# Swapping side chains on a minibinder against an ester cyclase

The target is an ester cyclase from Chloroflexota, possibly a single domain of it: MSTEDNKATVRRWIEEGGNQGNVAVFDELSAPNWVYHDPNFPDAHTLADYKRSITEARSAFPDFHTTIEDVIAEGDKVVMRSTWRGTNTGDFVTPMPLPATGKQVTVMTITIVRFAGGKAVEVWSVGDSLGLFQQLGLIPAPGQAS

The starting minibinder: SDDDEDDKKLAEYVKIPLKFLDFYADSLSNPEELKEFENNLEKYLKEFVKRRGLKNFEKYFKEIEEGFKEVEKKFEEKQKAKQ

A model of the two together, with the target as the first chain:
């Protein structure tokens, strides 16, 4: 598969799976042995785990939307810088039980996707989860009061 | 049984706020910020428990508060090590 095909798969992942909530598309786009790595979610590794996280994010932020800021592809990998936004009008359950705060958030994420046979096989991701919980008012922000 | 299954779920809800606090505590600069974070966690967990009708959870708040003290101890030790 070409790097352009791999980029197109990442765009479908973000738009259909993430922005539209069609989590079934992740099955279409992923190999059966798909694995996930995010240091902020060290216990989440399977596609089922990932689908639950998307569903929960959309429940906590019903207006959840991710914008792709940069996409770079080389070999069997796509690297993406993205920004997601939402208004916290639903309760969290994961990673922490948190009643809805009503606050708006903006969170940057870097993601690397490895492809094999035109399917996503392995994903490394890290987002600004500290910034997320500071914007929600759960974690005190350094220098906020100054 | 259902009672055993509920206890396992409740035990997980005790661990989640402690893991969350411990994970992010290093982002904090002083004991007042840590206490504010702890107060936020306890407040929101009590509200979450109340809204979800988790009646048996009240007995676990003491365990959470004891866990907060352990995180406070680690935080103080790390602050001394920076000196």
């Amino acid at each position: 598969m070409s790097t352009e095909d791999n980029k197109a798969t990442v765009r479908r992942w973000i738009e259909e799976g993430g922005n539209q909530g069609n989590v079934a598309v992740f099955d279409e786009l992923s190999a059966p042995n798909w694995v996930y790595h995010d240091p902020n979610f060290p216990d989440a590794h399977t596609l089922a785990d990932y689908k639950r996280s998307i569903t929960e994010a959309r429940s906590a932020f019903p207006d959840f939307h991710t914008t792709i800021e940069d996409v770079i592809a080389e070999g069997d990998k796509v690297v993406m810088r993205s920004t997601w936004r939402g208004t916290n009008t639903g309760d969290f359950v994961t990673p922490m039980p948190l009643p809805a705060t009503g606050k708006q958030v903006t969170v940057m994420t870097i993601t690397i996707v490895r492809f094999a046979g035109g399917k996503a096989v392995e994903v490394w991701s890290v987002g600004d989860s500290l910034g997320l919980f500071q914007q929600l008012g759960l974690i005190p922000a350094p220098g906020q009061a100054s | 049984s259902d009672d055993d299954e509920d206890d396992k779920k409740l035990a997980e809800y005790v661990k989640i706020p402690l893991k969350f606090l411990d994970f992010y505590a290093d982002s904090l600069s002083n004991p007042e910020e840590l206490k504010e974070f702890e107060n936020n966690l306890e407040k929101y967990l009590k509200e979450f428990v109340k809204r979800r009708g988790l009646k048996n959870f009240e007995k676990y708040f003491k365990e959470i508060e004891e866990g907060f003290k352990e995180v406070e101890k680690k935080f103080e030790e790390k602050q001394k090590a920076k000196q």

Every structure and every effect on binding here was computed by a structure prediction model, not measured.

## 1. E33M/F37L

On the binder's second helix, E33 lay against the target's P140, and F37 against its L138, I139 and P140. The E33M/F37L substitution was predicted to reduce affinity sharply. The model could no longer place the binder reliably, leaving no contacts to explain the drop.

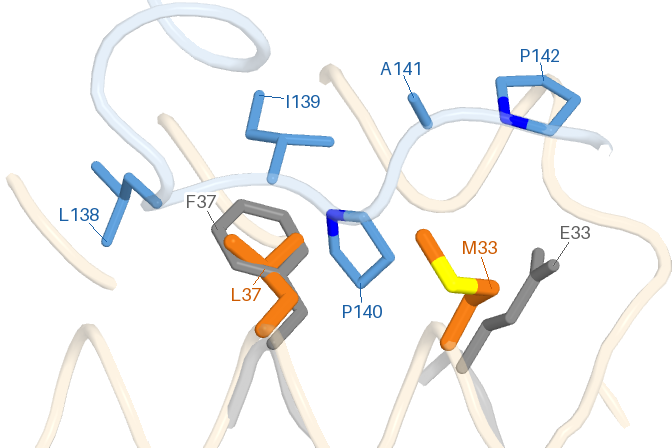
E33M/F37L overlaid on the earlier pose near target L138, I139 and P140, with old side chains gray, new ones orange and target residues blue. Only one of the repeated predictions is pictured each time, with dashes for its possible hydrogen bonds; the discussion ignores those that don't recur across predictions.

## 2. F23L/F37R/E47I

The binder's F23, on helix 1, grazed target P39 and N40. F37 covered target L138 to P140, and E47, further along helix 2, met target P99. The prediction marked this mutant as strongly affinity-reducing. No dependable pose emerged. Charged arginine may suit that nonpolar patch poorly, though three swaps shared the result.

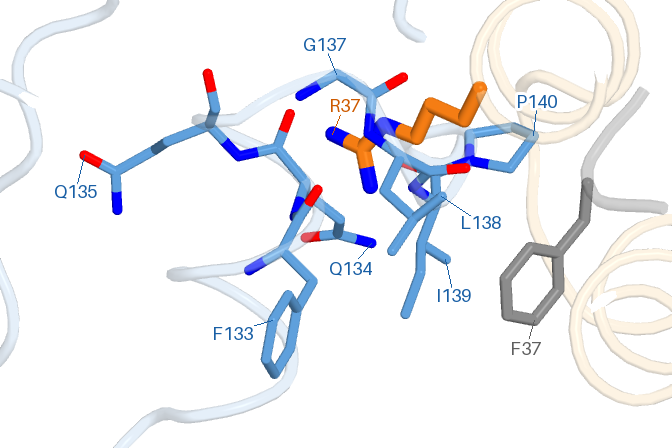
F37R overlaid on the earlier pose beside target L138, I139 and P140.

## 3. F20P/F48M

The binder's F20 nestled among target M96, F133, L138 and I139, while F48 rested on target P97. For predicted binding, F20P/F48M was highly detrimental. The docking became uncertain. Proline is a plausible cause, since it removes a well-packed ring and cannot donate the backbone hydrogen bond a helix needs.

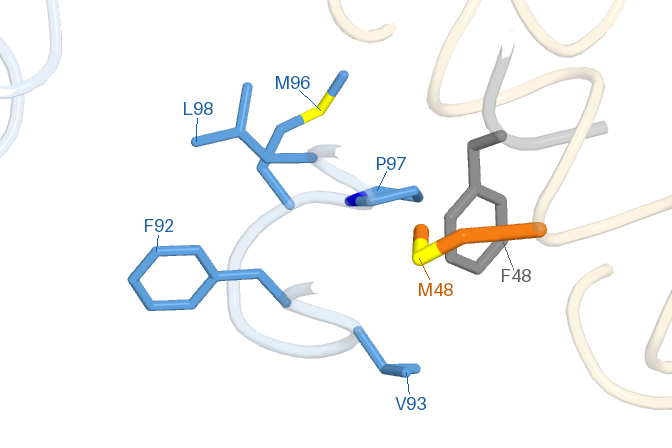
F48M overlaid on the earlier pose near target V93, M96 and P97.

## 4. F20Y/Y24A

One turn from F20 and its hydrophobic cluster, the binder's Y24 hydrogen-bonded to target S129 and leaned on target L130, F133 and I139. Relative to the running best, still the starting design, modelled affinity fell steeply. No trustworthy complex remained. Alanine gives up both ring and hydrogen bond, and a hydroxyl at 20 may be awkward to bury.

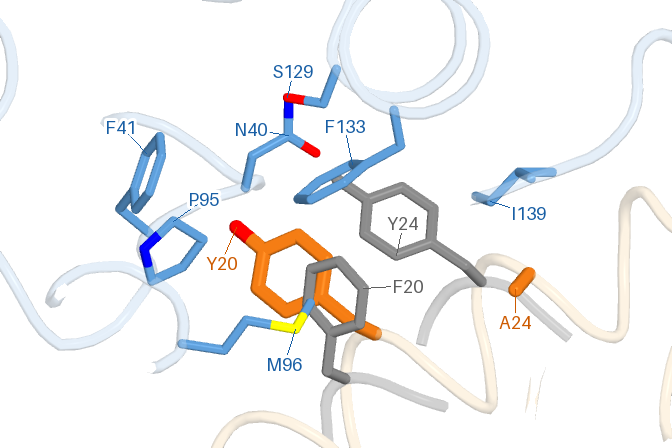
F20Y/Y24A with target M96, S129, F133 and I139.

## 5. E33N/E47P

These two binder glutamates each touched a target proline, E33 at P140 and E47 at P99. E33N/E47P appeared very detrimental to predicted binding. The model found no convincing arrangement, perhaps because a proline within helix 2 distorts the surface that faces the target.

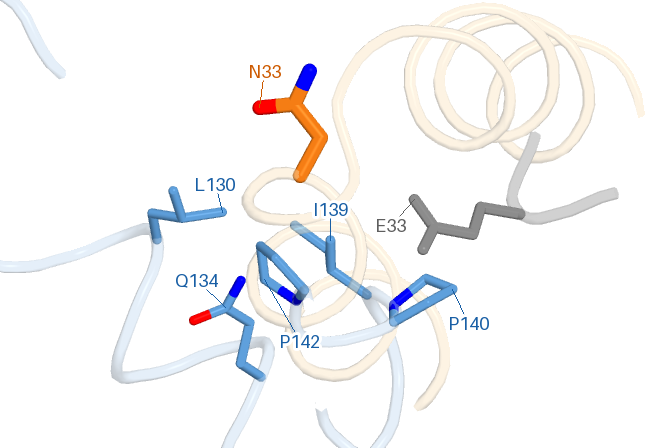
E33N overlaid on the earlier pose near target I139, P140 and P142.

## 6. Y24L/S27W

The binder's Y24 spanned target S129, L130, F133 and I139, and the small S27 sat against target L130. This substitution greatly reduced the expected affinity. The binder had no reliable placement. Leucine cannot make tyrosine's hydrogen bond, and tryptophan may be too bulky for serine's spot.

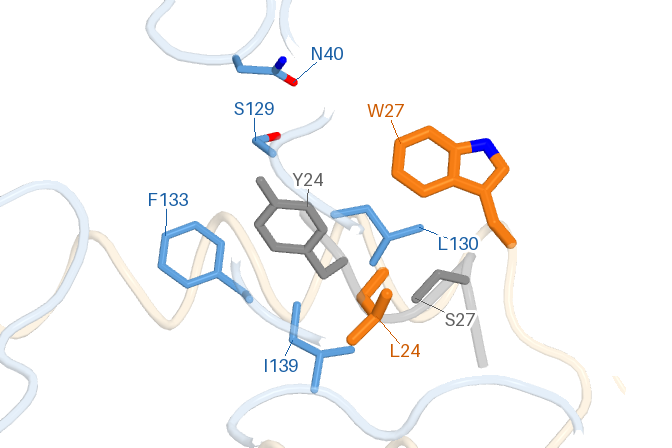
Y24L/S27W overlaid on the earlier pose beside target S129, L130 and F133.

## 7. N40Q/R52L

The binder's N40, on helix 2, hydrogen-bonded to the backbone of target G137 and L138, while R52 only brushed target D91 and V93. The computed verdict was strongly affinity-reducing. The pose was too uncertain to read. Glutamine keeps the amide but adds a carbon, which might put it out of register with that backbone.

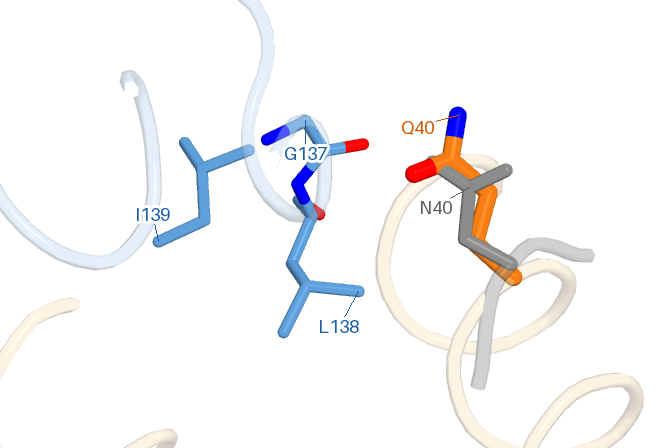
N40Q with target G137, L138 and I139.

## 8. Y44A/R52K

The binder's Y44 pressed against target L98, P99 and L138, and R52 skimmed target D91 and V93. For modelled binding, Y44A/R52K was beneficial, and it became the running best. A44 made only light contact with target P97 to P99, and K52 had no lasting partner. Contacts alone don't explain the gain, but alanine favors helices and may leave the target's loop more room.

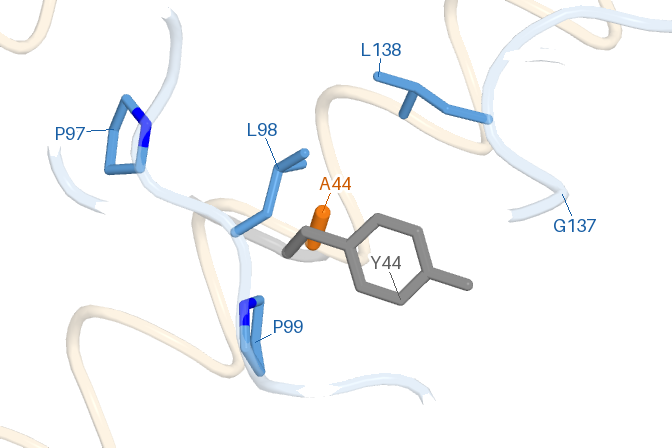
Y44A with target P97, L98, P99 and L138.

## 9. F37T/N40F/F48Y

Along binder helix 2, F37 covered target L138 to P140, N40 held the target backbone at G137 and L138, and F48 lay on target P97 and P99. Against the running best, predicted affinity was much lower. No credible pose was found. Phenylalanine cannot replace asparagine's hydrogen bonds, which may be part of the reason.

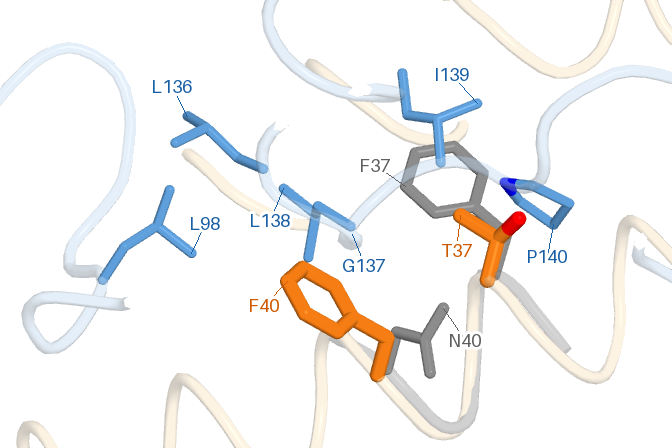
F37T/N40F overlaid on the earlier pose near target G137, L138 and I139.

## 10. F37Y/K52D

The binder's F37 contacted target L138, I139 and P140, whereas K52 touched nothing consistently. F37Y/K52D looked severely detrimental to computed binding. The model could not settle on a complex. The added hydroxyl may fit badly, or the aspartate may be repelled by target D91.

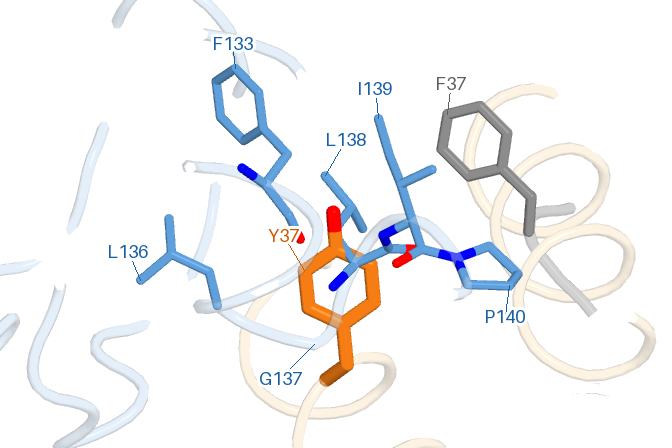
F37Y overlaid on the earlier pose beside target L138, I139 and P140.

## 11. F37E/N40Y

The binder's F37 and N40 shared target L138, one through packing and the other also through a backbone hydrogen bond. The substitution was predicted to cut affinity drastically. The binding mode became unclear. A charge facing nonpolar residues and the loss of the small amide are both plausible causes.

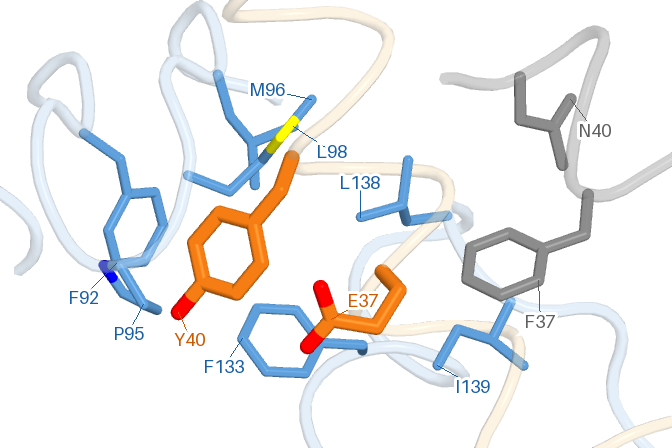
F37E/N40Y overlaid on the earlier pose near target F133, L138 and I139.

## 12. I16K/E36V/R51K

On binder helix 1, I16 touched target M96 and P97. On helix 2, E36 met target P140, and R51 paired with target D91 while touching P99. The prediction labelled this mutant affinity-enhancing, and all three swaps were kept.

K16 lay along target V93 and P97, V36 touched target P140 and A145, and K51 preserved the salt bridge. Elsewhere, binder K19 gained a salt bridge to target D43 and F23 settled on target N40 and P42, while E33 and E47 lost their proline contacts. A slightly different seating of helix 1 may have helped, but no single swap can be credited.

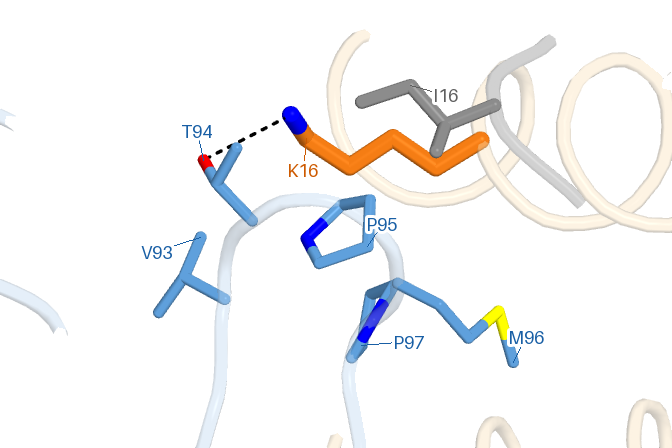
I16K with target V93, T94, M96 and P97.

## 13. P17A/F37A

The binder's P17, within helix 1, rested on target M96, and F37 still covered target L138 to P140. For predicted binding, P17A/F37A was beneficial, giving a new running best.

Both alanines touched the target only lightly. Binder E33 regained target P140 and F48 spread onto target D91 and L98, while K16 lost target P97 and F23 lost target P42. Removing the proline may have steadied helix 1, and a small residue at 37 may let the helices sit closer to the target. Evidently the ring at 37 was dispensable, at least alongside P17A.

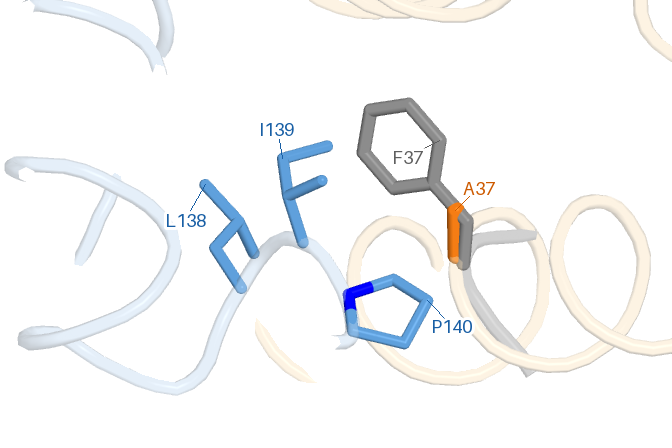
F37A with target L138, I139 and P140.

## 14. F23W/Y24F/L28F

The binder's F23 touched target N40, Y24 hydrogen-bonded to target S129, and L28, in the loop after helix 1, met target P140. Compared with the running best, expected affinity was lowered. W23 added target P39, F28 added target I139, and F24 kept the tyrosine's packing. The S129 hydrogen bond was gone, however, as was binder K16's contact with target V93. Those losses may have outweighed the extra aromatic surface.

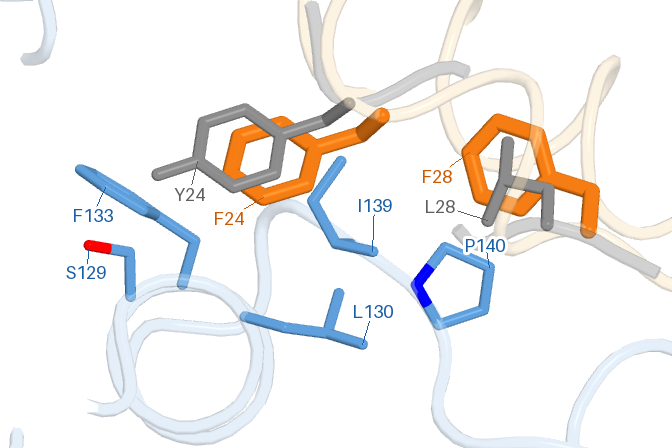
Y24F/L28F with target S129, F133, I139 and P140.

## 15. L41I/F48Q

The binder's L41 sat on target M96 and L138, and F48 stretched across target D91, V93 and P97 to P99. L41I/F48Q appeared inconsequential for modelled binding and was not kept. I41 held the same partners, while Q48 traded some packing for a hydrogen bond to target D91. Binder A17 and L45 gained target M96, and K16 shifted from target V93 and T94 to P97. The gains and losses seemingly cancelled.

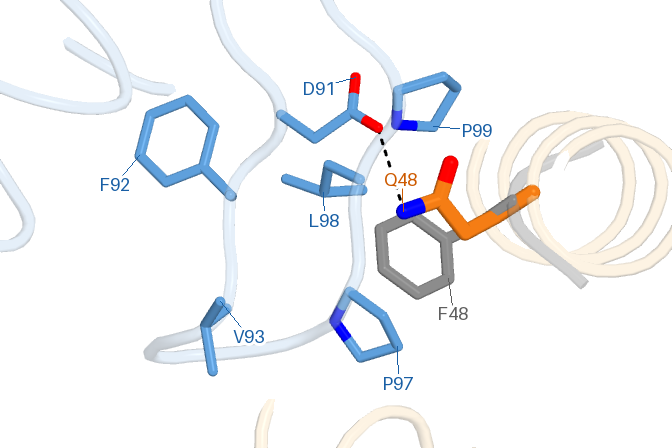
F48Q with target D91, V93, P97 and P99.

## 16. K16L/N40K

The binder's K16 now lay on target V93 and M96 and hydrogen-bonded to target T94, while its N40 still gripped the target backbone at G137 and L138. This substitution reduced predicted affinity heavily. No reliable pose survived. Isoleucine had been tolerated at 16, so suspicion falls more on losing the asparagine.

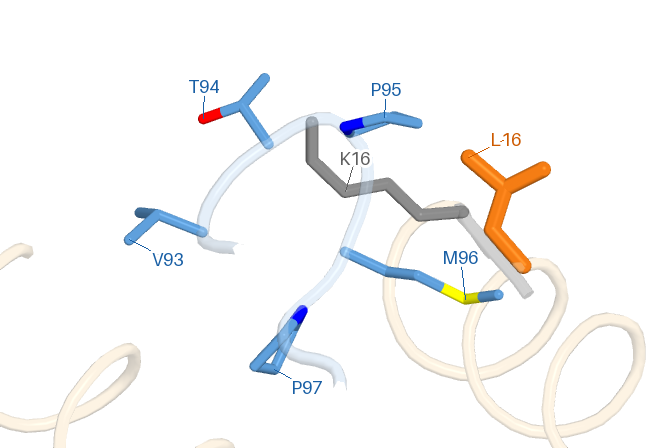
K16L with target V93, T94 and M96.

## 17. K19Y/F23L/A44N

The binder's K19 formed a salt bridge with target D43, F23 touched target N40, and A44 grazed target M96 to P99 and L138. The computed call was affinity-reducing. Y19 and L23 made only glancing contacts, with target P42 and N40 respectively. N44 pressed on target L98, P99 and L138, while binder L41 lost target L138. The missing salt bridge and renewed crowding at 44 could both have contributed.

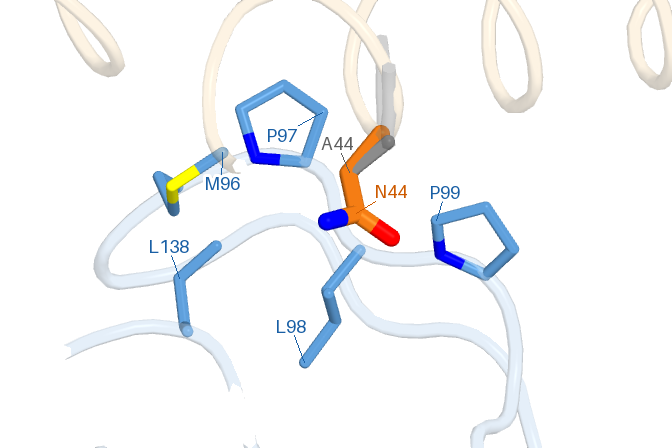
A44N with target L98, P99 and L138.

## 18. L28Q/A37G/E47F

The binder's L28 rested on target P140, A37 skimmed target L138 to P140, and E47 just reached target P99. For expected binding, this mutant was deeply detrimental. Its position on the target was uncertain. Glycine may loosen helix 2, and glutamine makes a nonpolar contact more polar.

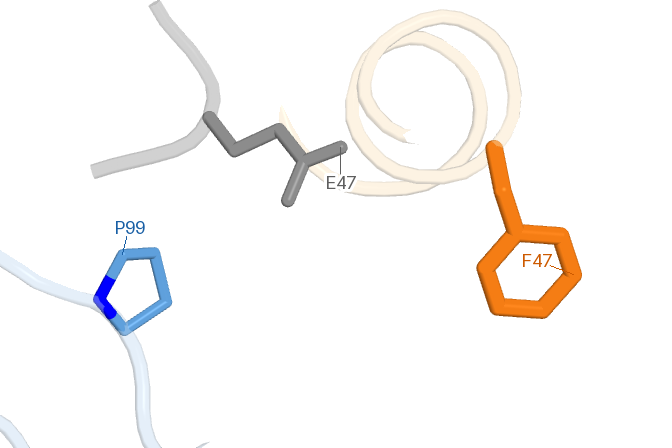
E47F overlaid on the earlier pose beside target P99.

## 19. A44S/E47K

The binder's A44 lightly touched target M96 to P99 and L138, with E47 at the edge of target P99. Relative to the running best, predicted affinity was neither raised nor lowered, so the swaps were dropped. S44 hydrogen-bonded to the backbone of target P97, and K47 lay against target P99. Serine's weaker taste for helices may have offset these contacts.

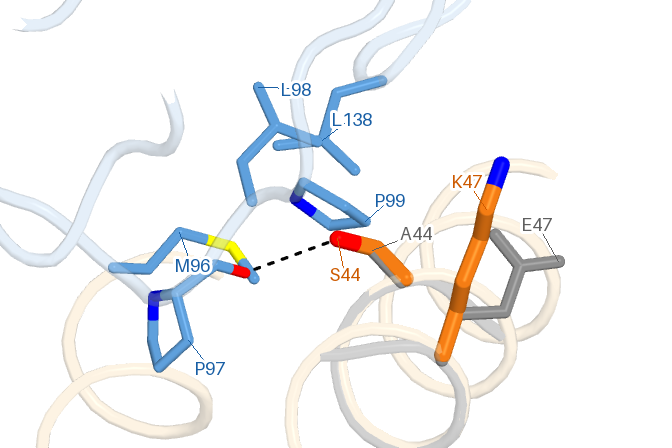
A44S/E47K with target P97, L98 and P99.

## What this target wants

The overall best was mutant 13, carrying I16K/P17A/E36V/F37A/Y44A/R51K/R52K. It had a confidently modelled interface and was predicted to bind far better than the start.

Its sequence: SDDDEDDKKLAEYVKKALKFLDFYADSLSNPEELKVAENNLEKALKEFVKKKGLKNFEKYFKEIEEGFKEVEKKFEEKQKAKQ

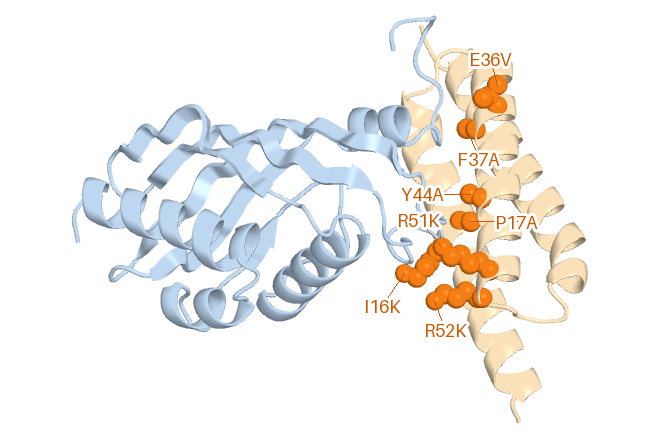
The final complex, with the target pale blue, the binder pale orange and side chains that differ from the start as orange spheres.

The predictions favor a hydrophobic center with precise polar anchors. Binder F20 and L41 cover target M96 and L138, Y24 supplies both a ring for target F133 and a hydroxyl for target S129, and a short asparagine at 40 reaches the backbone of target G137 and L138. Every mutant that changed 20, 24 or 40 fared worse, though always in company with other swaps.

At the edges, the predictions favor binder lysines at 16, 19 and 51, facing target T94, D43 and D91. Nonpolar L28 and V36 suit target P140, and F48 covers target P97 to P99, although glutamine was tolerated there alongside L41I. Alanine is favored at binder positions 17, 37 and 44, with serine apparently acceptable at 44.

The modelled results argue against proline or glycine within the binder's helices, charge at 37, and added bulk at 27, 40 or 44. More contact was no guarantee of better predicted binding, and two of the improvements came with an aromatic ring trimmed to alanine.